# Side-chain replacements in a minibinder against a Bacteroidota anti-sigma factor antagonist

The starting design was a 65-residue helical minibinder modelled against an anti-sigma factor antagonist from Bacteroidota. All structures and binding effects here are computed estimates that only experiments could confirm.

Target: MEFSYQMEVKDNIIIVSLQGELIEKFQAQALLEELEIRLQESNRIILTLQDLKYLNSSGLNVLINILTRFRTAGGEAVVCCLSKKVNELFLITKLNSVFTVLKDLDESDAYFKSTKEKPTNN

Starting binder: SPEEMSFAELLRGDNPEVNEAAEDYLDAVVELVDSDEELSEEERERLIDEAFEAFMRRARRIAAR

Predicted structure:
Amino acid sequence: MEFSYQMEVKDNIIIVSLQGELIEKFQAQALLEELEIRLQESNRIILTLQDLKYLNSSGLNVLINILTRFRTAGGEAVVCCLSKKVNELFLITKLNSVFTVLKDLDESDAYFKSTKEKPTNN
Amino acid sequence: SPEEMSFAELLRGDNPEVNEAAEDYLDAVVELVDSDEELSEEERERLIDEAFEAFMRRARRIAAR
Repeated sequence: MEFSYQMEVKDNIIIVSLQGELIEKFQAQALLEELEIRLQESNRIILTLQDLKYLNSSGLNVLINILTRFRTAGGEAVVCCLSKKVNELFLITKLNSVFTVLKDLDESDAYFKSTKEKPTNN
Repeated sequence: SPEEMSFAELLRGDNPEVNEAAEDYLDAVVELVDSDEELSEEERERLIDEAFEAFMRRARRIAAR
């Protein structure tokens, strides 16, 4: 039951890659703490789930928490690279109506670049 | 108005009581998805819809306070 993440900031967009299994809220504590710091620099985040093998209700709650933090800061969160199983979970929970779900990192980057009026954090 | 809030709007509100209701809803749906196979797909879908509607009523009531 390993969970890890990688985080980088590029063009004022935070890119987070999640790996492993996210099934307990405590697994995301370090991620959420780091995001609080990064949120002072950028309010746009891409969460890629390409290497996330497992996600339960606790994991979904973590993703919702991230979304609400970024929306409250006046920004936006997108998710991408959902596996077939994770995508089905989003559909059945109706979270596909809550999140902007995109195919991959390229589409996610294009999505943020199409909002070209204010691309920078302040 | 709270009675018109969408699912997305309720979840984005970051209200602790709504968040608790959302967790209960998500637990119920995941449990129905992972349940044994004594339920038909039609009945499972109906129970999931009922869980969603119960969440929506509860969350809208909380937001209205």

The binder's first helix lay against target Ile64, Leu95 and Val98, its second ran from Ser57 and Asn61 to Ile92 and Thr93, and its third reached Ile92 and Lys94. Each mutant was made from, and compared with, the best design so far, called the incumbent. Replacements always refer to the binder.

## Leu26→Glu

Leu26, in helix 2, rested against target Ser57, Leu60 and Thr93. With glutamate, the modelled interaction became far weaker. No reliable binding position emerged, probably because burying a charge on this partly nonpolar surface is costly.

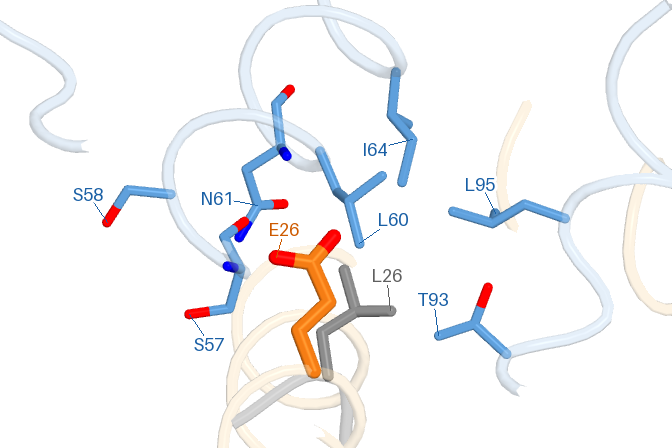
Leu26→Glu overlaid on the earlier pose near target Ser57, Leu60 and Thr93, with the old side chain gray, the new one orange and target residues blue. Each close-up shows one of several predicted models, with close polar atoms joined by dashes; the text goes by what most predictions agree on, which may be fewer bonds.

## Ile48→Phe

Ile48, in helix 3, contacted target Ile92. The replacement sharply weakened the modelled interaction. Phenylalanine still met Ile92, so the contacts offered no explanation, although its ring may have crowded the binder's helices.

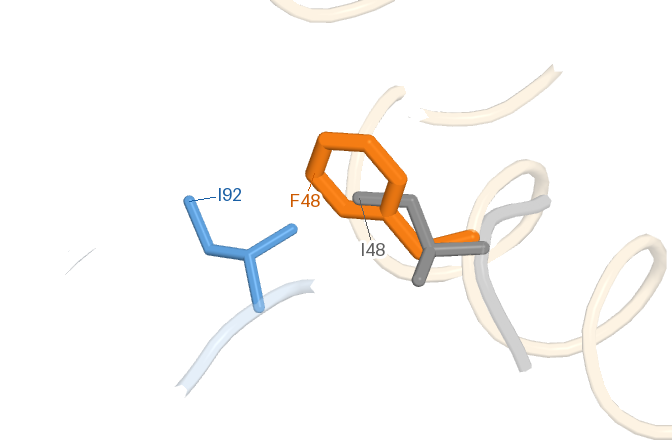
Ile48→Phe beside target Ile92.

## Asp14→Pro + Glu23→Asp + Phe52→Trp

Loop residue Asp14 grazed target Thr68, Glu23 formed a salt bridge with target Lys25 and touched Asn61, and Phe52 lay against Lys94. The modelled interaction was much weaker. Pro14 had no lasting contact, Asp23 kept the bridge and hydrogen-bonded to Asn61, and Trp52 stayed on Lys94. Loop strain or tryptophan's bulk could have been responsible.

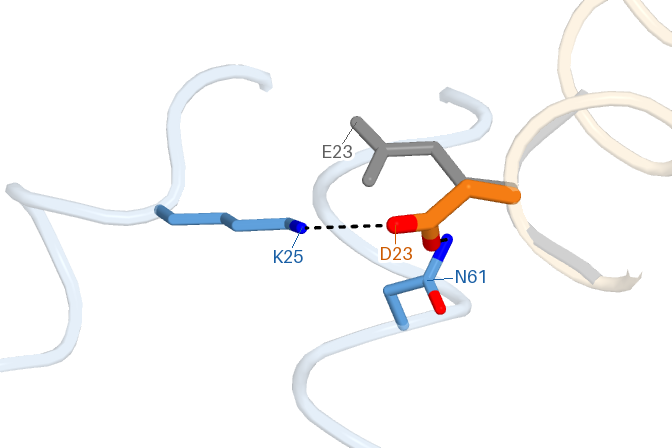
Glu23→Asp with target Lys25 and Asn61.

## Ala8→Asp + Asp14→Ala + Asp36→Gly

Ala8, in helix 1, touched target Val98; of the loop residues, Asp14 brushed Thr68 and Asp36 made no lasting contact. Together, the replacements weakened the modelled interaction. Asp8 kept Val98 and gained a salt bridge to target Arg71, while the loop contacts were unchanged. Added loop flexibility or a charge beside valine may have outweighed the bridge.

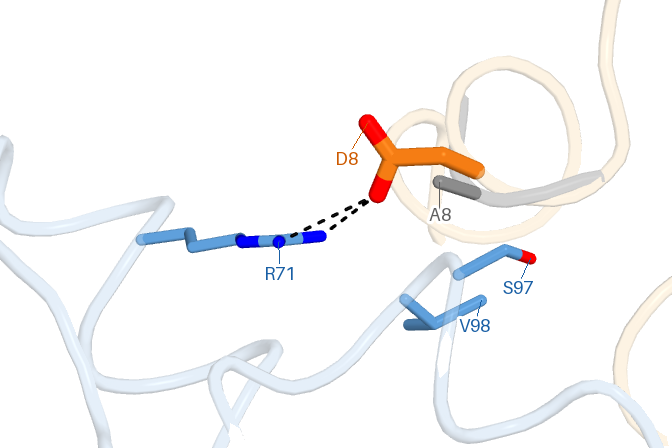
Ala8→Asp with target Arg71, Ser97 and Val98.

## Leu11→Phe + Arg12→Tyr + Leu26→Lys

Leu11 covered target Ile64 and Val98, Arg12 lay against the like-charged Arg71 and hydrogen-bonded to Val98's backbone, and Leu26 met Ser57, Leu60 and Thr93. A far weaker modelled interaction followed, with no dependable pose. Charge at position 26 was again a suspect, though the new rings could have contributed.

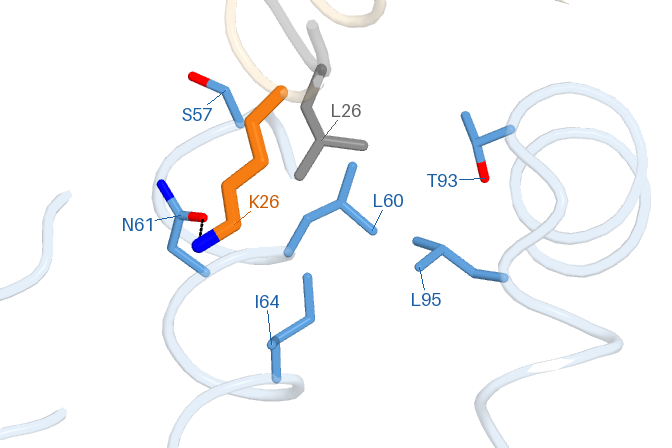
Leu26→Lys near target Ser57, Leu60 and Thr93.

## Asp27→Asn

Asp27, in helix 2, hydrogen-bonded to target Ser57. The modelled interaction weakened. Asparagine retained the bond, suggesting that the charged carboxylate was a better acceptor than a neutral amide.

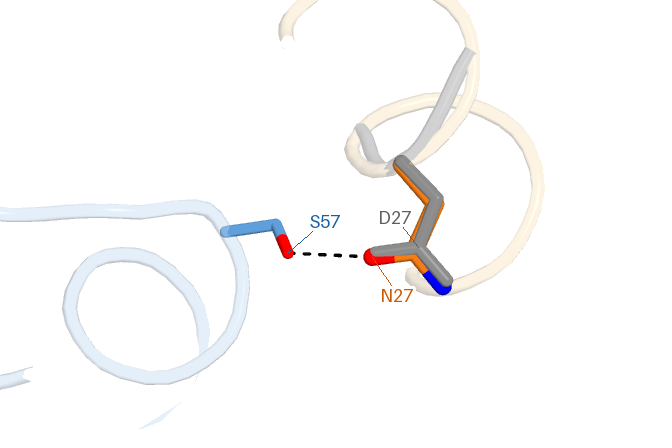
Asp27→Asn beside target Ser57.

## Phe7→Tyr + Leu26→Met + Val29→Tyr

Phe7 sat against target Lys94, Leu95 and Val98, Leu26 against Ser57, Leu60 and Thr93, and Val29 against Ile92 and Thr93. This mutant's modelled interaction was much weaker, and its placement was uncertain. Longer side chains may have overfilled the interface, but none was tested alone.

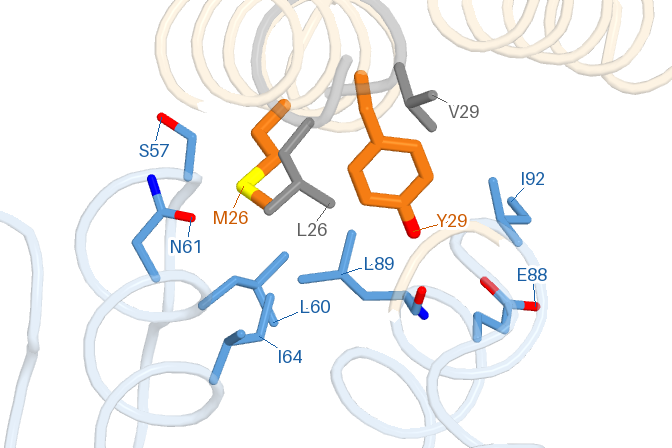
Leu26→Met and Val29→Tyr near target Ser57, Leu60, Leu89 and Ile92.

## Leu11→Pro + Glu23→Gln + Phe52→Tyr

Leu11 contacted target Ile64 and Val98, Glu23 met Lys25 and Asn61, and Phe52 touched Lys94. The modelled interaction weakened greatly, leaving no convincing pose. Proline, which lacks the backbone NH a helix needs, was a plausible but unproven cause.

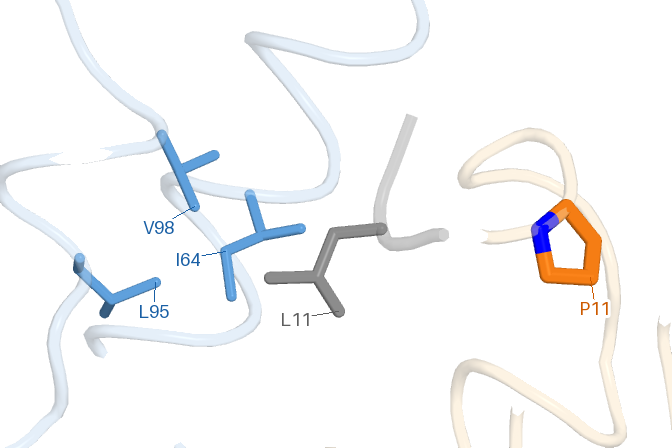
Leu11→Pro overlaid on the earlier pose near target Ile64, Leu95 and Val98.

## Asp27→Phe

This replacement also altered the hydrogen-bond partner of target Ser57. It gave a weaker modelled interaction. Phe27 only skimmed Ser57, and binder Leu26 lost contact with that serine. As with asparagine, removing the carboxylate probably mattered.

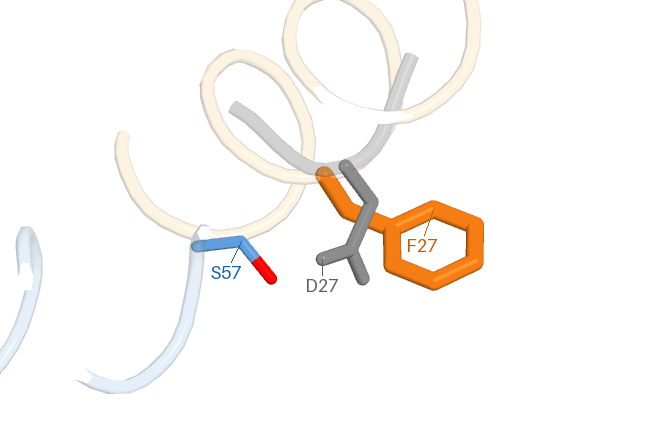
Asp27→Phe beside target Ser57.

## Leu11→Phe + Tyr25→Lys + Val29→Ile

Leu11 lay on target Ile64 and Val98, Tyr25 pressed against Thr93 and hydrogen-bonded to its backbone, and Val29 touched Ile92 and Thr93. The modelled interaction became far weaker, with no trustworthy pose. Either crowding or loss of the tyrosine could have accounted for this.

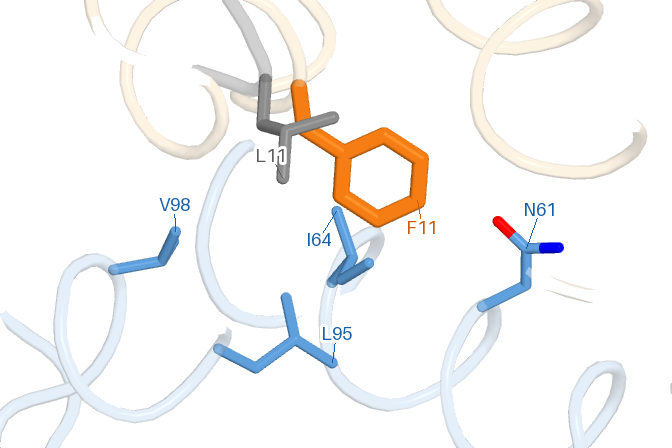
Leu11→Phe overlaid on the earlier pose near target Ile64, Leu95 and Val98.

## Phe7→Tyr + Val30→Thr + Phe52→Glu

Phe7 met target Lys94, Leu95 and Val98, Val30 touched Ser57, and Phe52 rested on Lys94. The result was a much weaker modelled interaction and no reliable placement. Each replacement added polarity, perhaps at the expense of nonpolar packing.

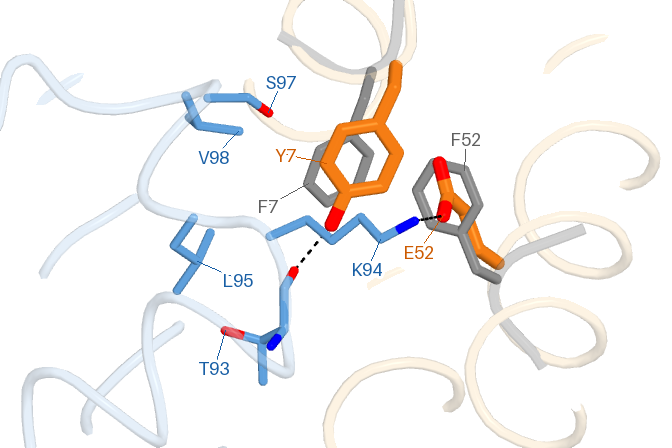
Phe7→Tyr and Phe52→Glu near target Lys94, Leu95 and Val98.

## Tyr25→His

Tyr25, in helix 2, both lay against target Thr93 and hydrogen-bonded to its backbone. Histidine made the modelled interaction far weaker. The bond survived but the packing did not, and binder Leu26 exchanged target Ser57 for Leu95. The larger ring apparently helped seat the helix.

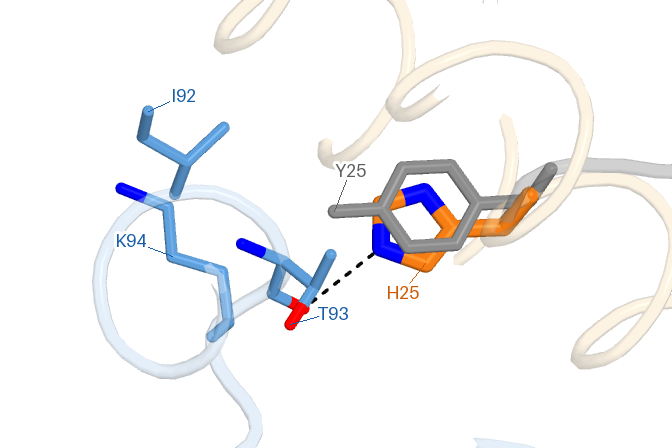
Tyr25→His with target Ile92, Thr93 and Lys94.

## Glu20→Gln + Glu23→Ala + Val33→Leu

In helix 2, Glu20 had no lasting target contact, Glu23 engaged target Lys25 and Asn61, and Val33 touched Ile92. The modelled interaction became stronger, and this mutant became the incumbent.

Gln20 remained uninvolved, Ala23 lost the salt bridge and only grazed Asn61, and Leu33 stayed on Ile92. Binder Arg12 and Leu26 stopped packing against target Arg71 and Ser57, respectively. The contacts did not explain the gain; leucine and alanine may have stabilized the helix, but no replacement was isolated.

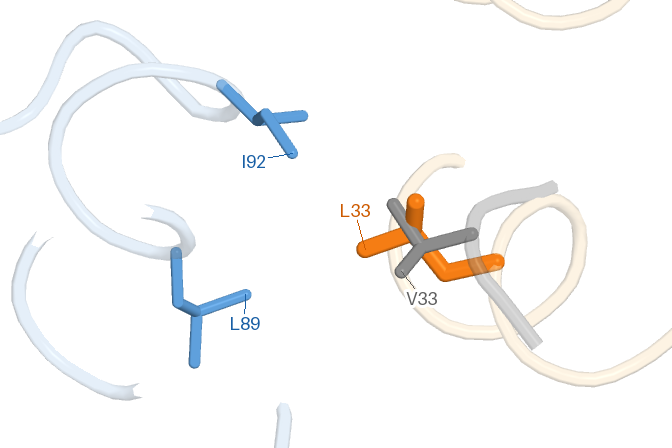
Val33→Leu with target Leu89 and Ile92.

## Asp34→Asn

Asp34, in helix 2, brushed target Tyr54. The modelled interaction was essentially unchanged, and the incumbent was retained. Asparagine made the same glancing contact, suggesting that charge mattered little here.

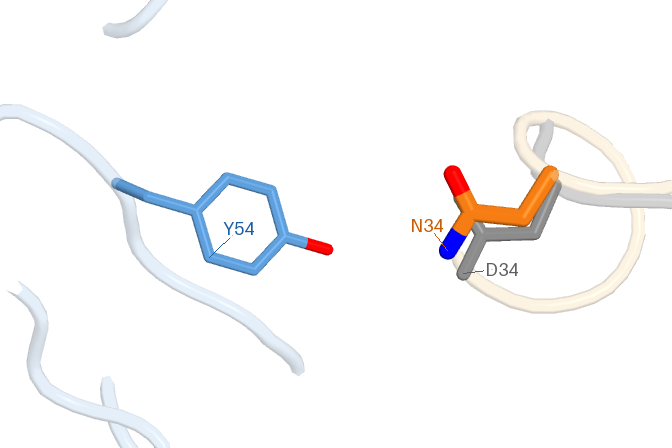
Asp34→Asn beside target Tyr54.

## Val30→Phe

In the incumbent, Val30 of helix 2 contacted target Asn56 and Ser57. Phenylalanine strengthened the modelled interaction and was carried forward. Its ring kept those contacts and reached target Leu60 and Leu89, probably filling nonpolar space beyond valine's reach. Binder Leu26 regained Ser57, while Val29 lost Thr93.

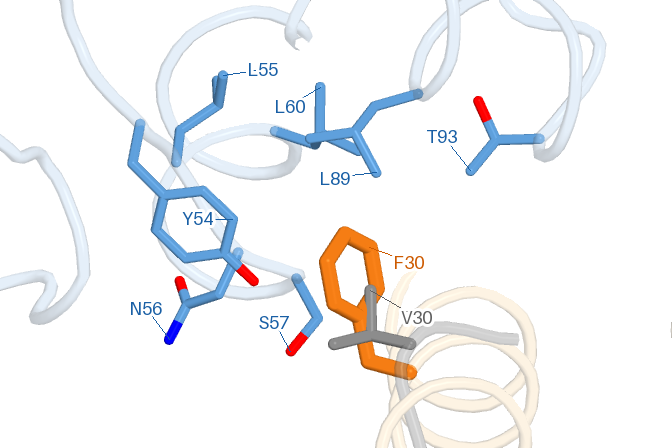
Val30→Phe with target Asn56, Ser57, Leu60 and Leu89.

## Leu11→Glu + Arg12→Leu + Phe30→Tyr

Leu11 covered target Ile64 and Val98, Arg12 sat near Arg71, and Phe30 contacted Asn56, Ser57, Leu60 and Leu89. The modelled interaction weakened severely, and no dependable pose was found. Placing a carboxylate and a hydroxyl against nonpolar surfaces may have outweighed any relief of repulsion between the arginines.

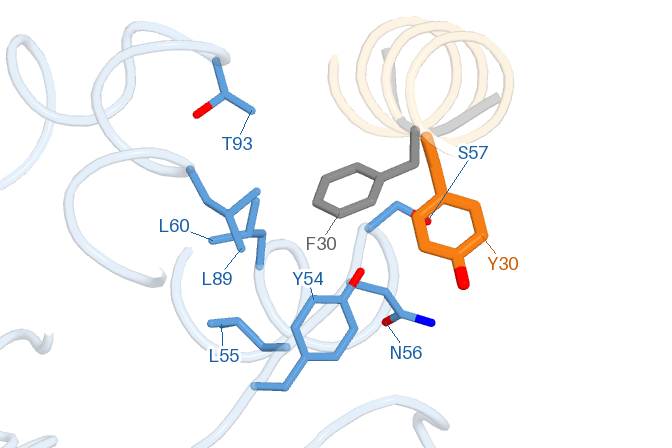
Phe30→Tyr overlaid on the earlier pose near target Asn56, Ser57, Leu60 and Leu89.

## Phe7→Tyr + Asp14→Glu + Phe30→Leu

Phe7 touched target Lys94, Leu95 and Val98, Asp14 now lay against and hydrogen-bonded to Thr68, and Phe30 spanned Asn56, Ser57, Leu60 and Leu89. The modelled interaction was far weaker. Tyr7 kept its contacts and added a hydrogen bond to Thr93's backbone, but Glu14 left Thr68 for Thr72, and Leu30 lost both target leucines. Those losses may have exceeded the new bond's value.

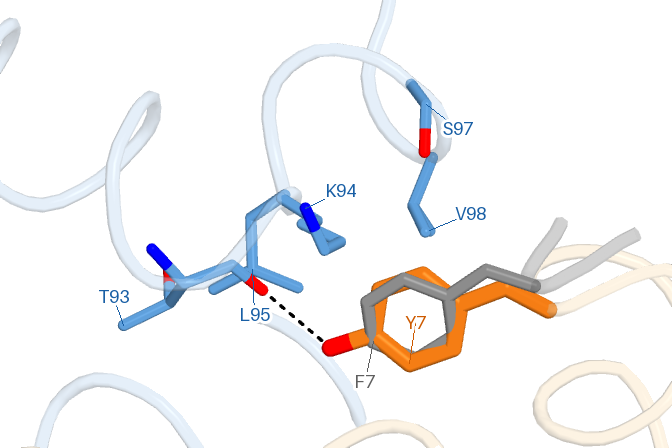
Phe7→Tyr with target Thr93, Lys94, Leu95 and Val98.

## Phe30→Leu + Asp49→Asn + Phe52→Leu

Phe30 reached target Asn56, Ser57, Leu60 and Leu89, while in helix 3 Asp49 grazed Lys94 and Phe52 lay against it. The combination greatly weakened the modelled interaction. Leu30 lost Leu60, Asn49 had no lasting contact, and Leu52 remained on Lys94; binder Leu11 also lost target Ile64. Smaller side chains plausibly loosened the fit.

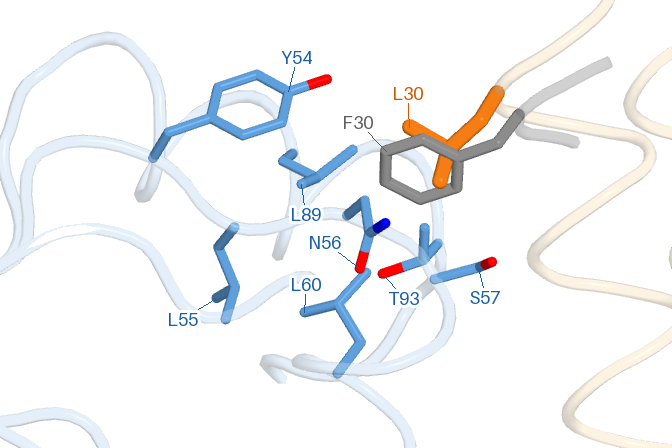
Phe30→Leu with target Asn56, Ser57, Leu60 and Leu89.

## Glu41→Asp

Glu41, in helix 3, made no lasting target contact. Shortening it left the modelled interaction about the same, and the incumbent stayed. Aspartate likewise had no partner, as expected away from the interface.

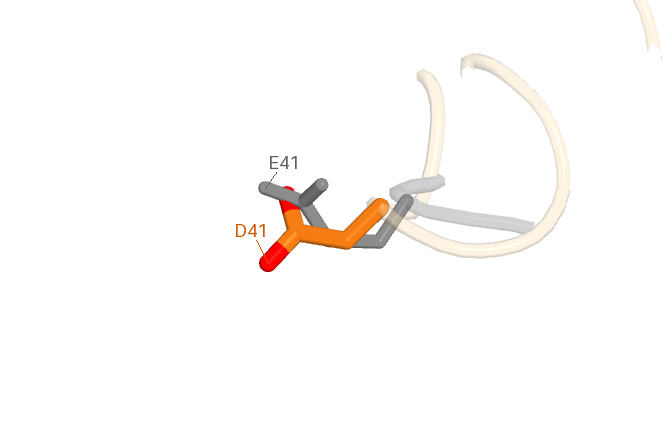
Glu41→Asp, with no target residue close enough to be drawn.

## The resulting design and the target's preferences

The best design carried Glu20→Gln + Glu23→Ala + Val30→Phe + Val33→Leu. Its interface was confidently predicted, and its modelled interaction was far stronger than the starting design's.

Final binder: SPEEMSFAELLRGDNPEVNQAAADYLDAVFELLDSDEELSEEERERLIDEAFEAFMRRARRIAAR

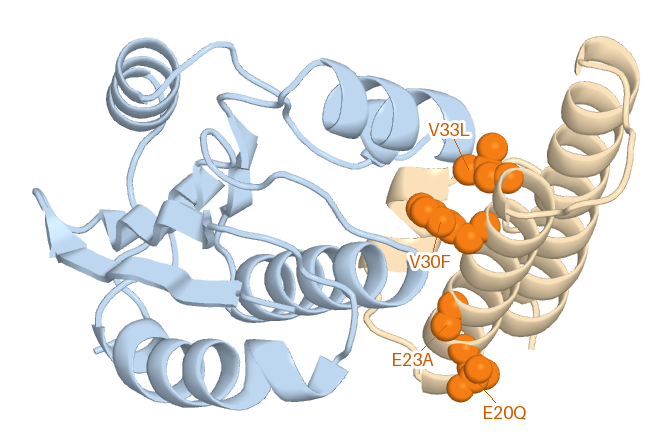
The final complex, with the target pale blue, the binder pale orange and side chains that differ from the start shown as orange spheres.

The predictions favored a nonpolar centre, with binder Phe30 reaching target Leu60 and Leu89 and binder Leu26 against Leu60 and Thr93. Binder Tyr25 supplied both packing and a backbone hydrogen bond at target Thr93, and binder Asp27 offered a carboxylate to Ser57. Target Ile92 was suited by aliphatic side chains at binder positions 33 and 48.

Binder Phe7, Leu11 and Phe52 covered target Ile64, Lys94, Leu95 and Val98, and binder Asp14 bonded to Thr68, although these positions were changed only in combinations. The salt bridge to target Lys25 appeared dispensable, and binder positions 34 and 41 tolerated conservative replacements.

The predictions argued against charge at binder position 26, phenylalanine at 48, histidine at 25 and neutral residues at 27. Less directly, they disfavored smaller or more polar substitutes for Phe30, and new polar contacts gained alongside losses in nonpolar packing.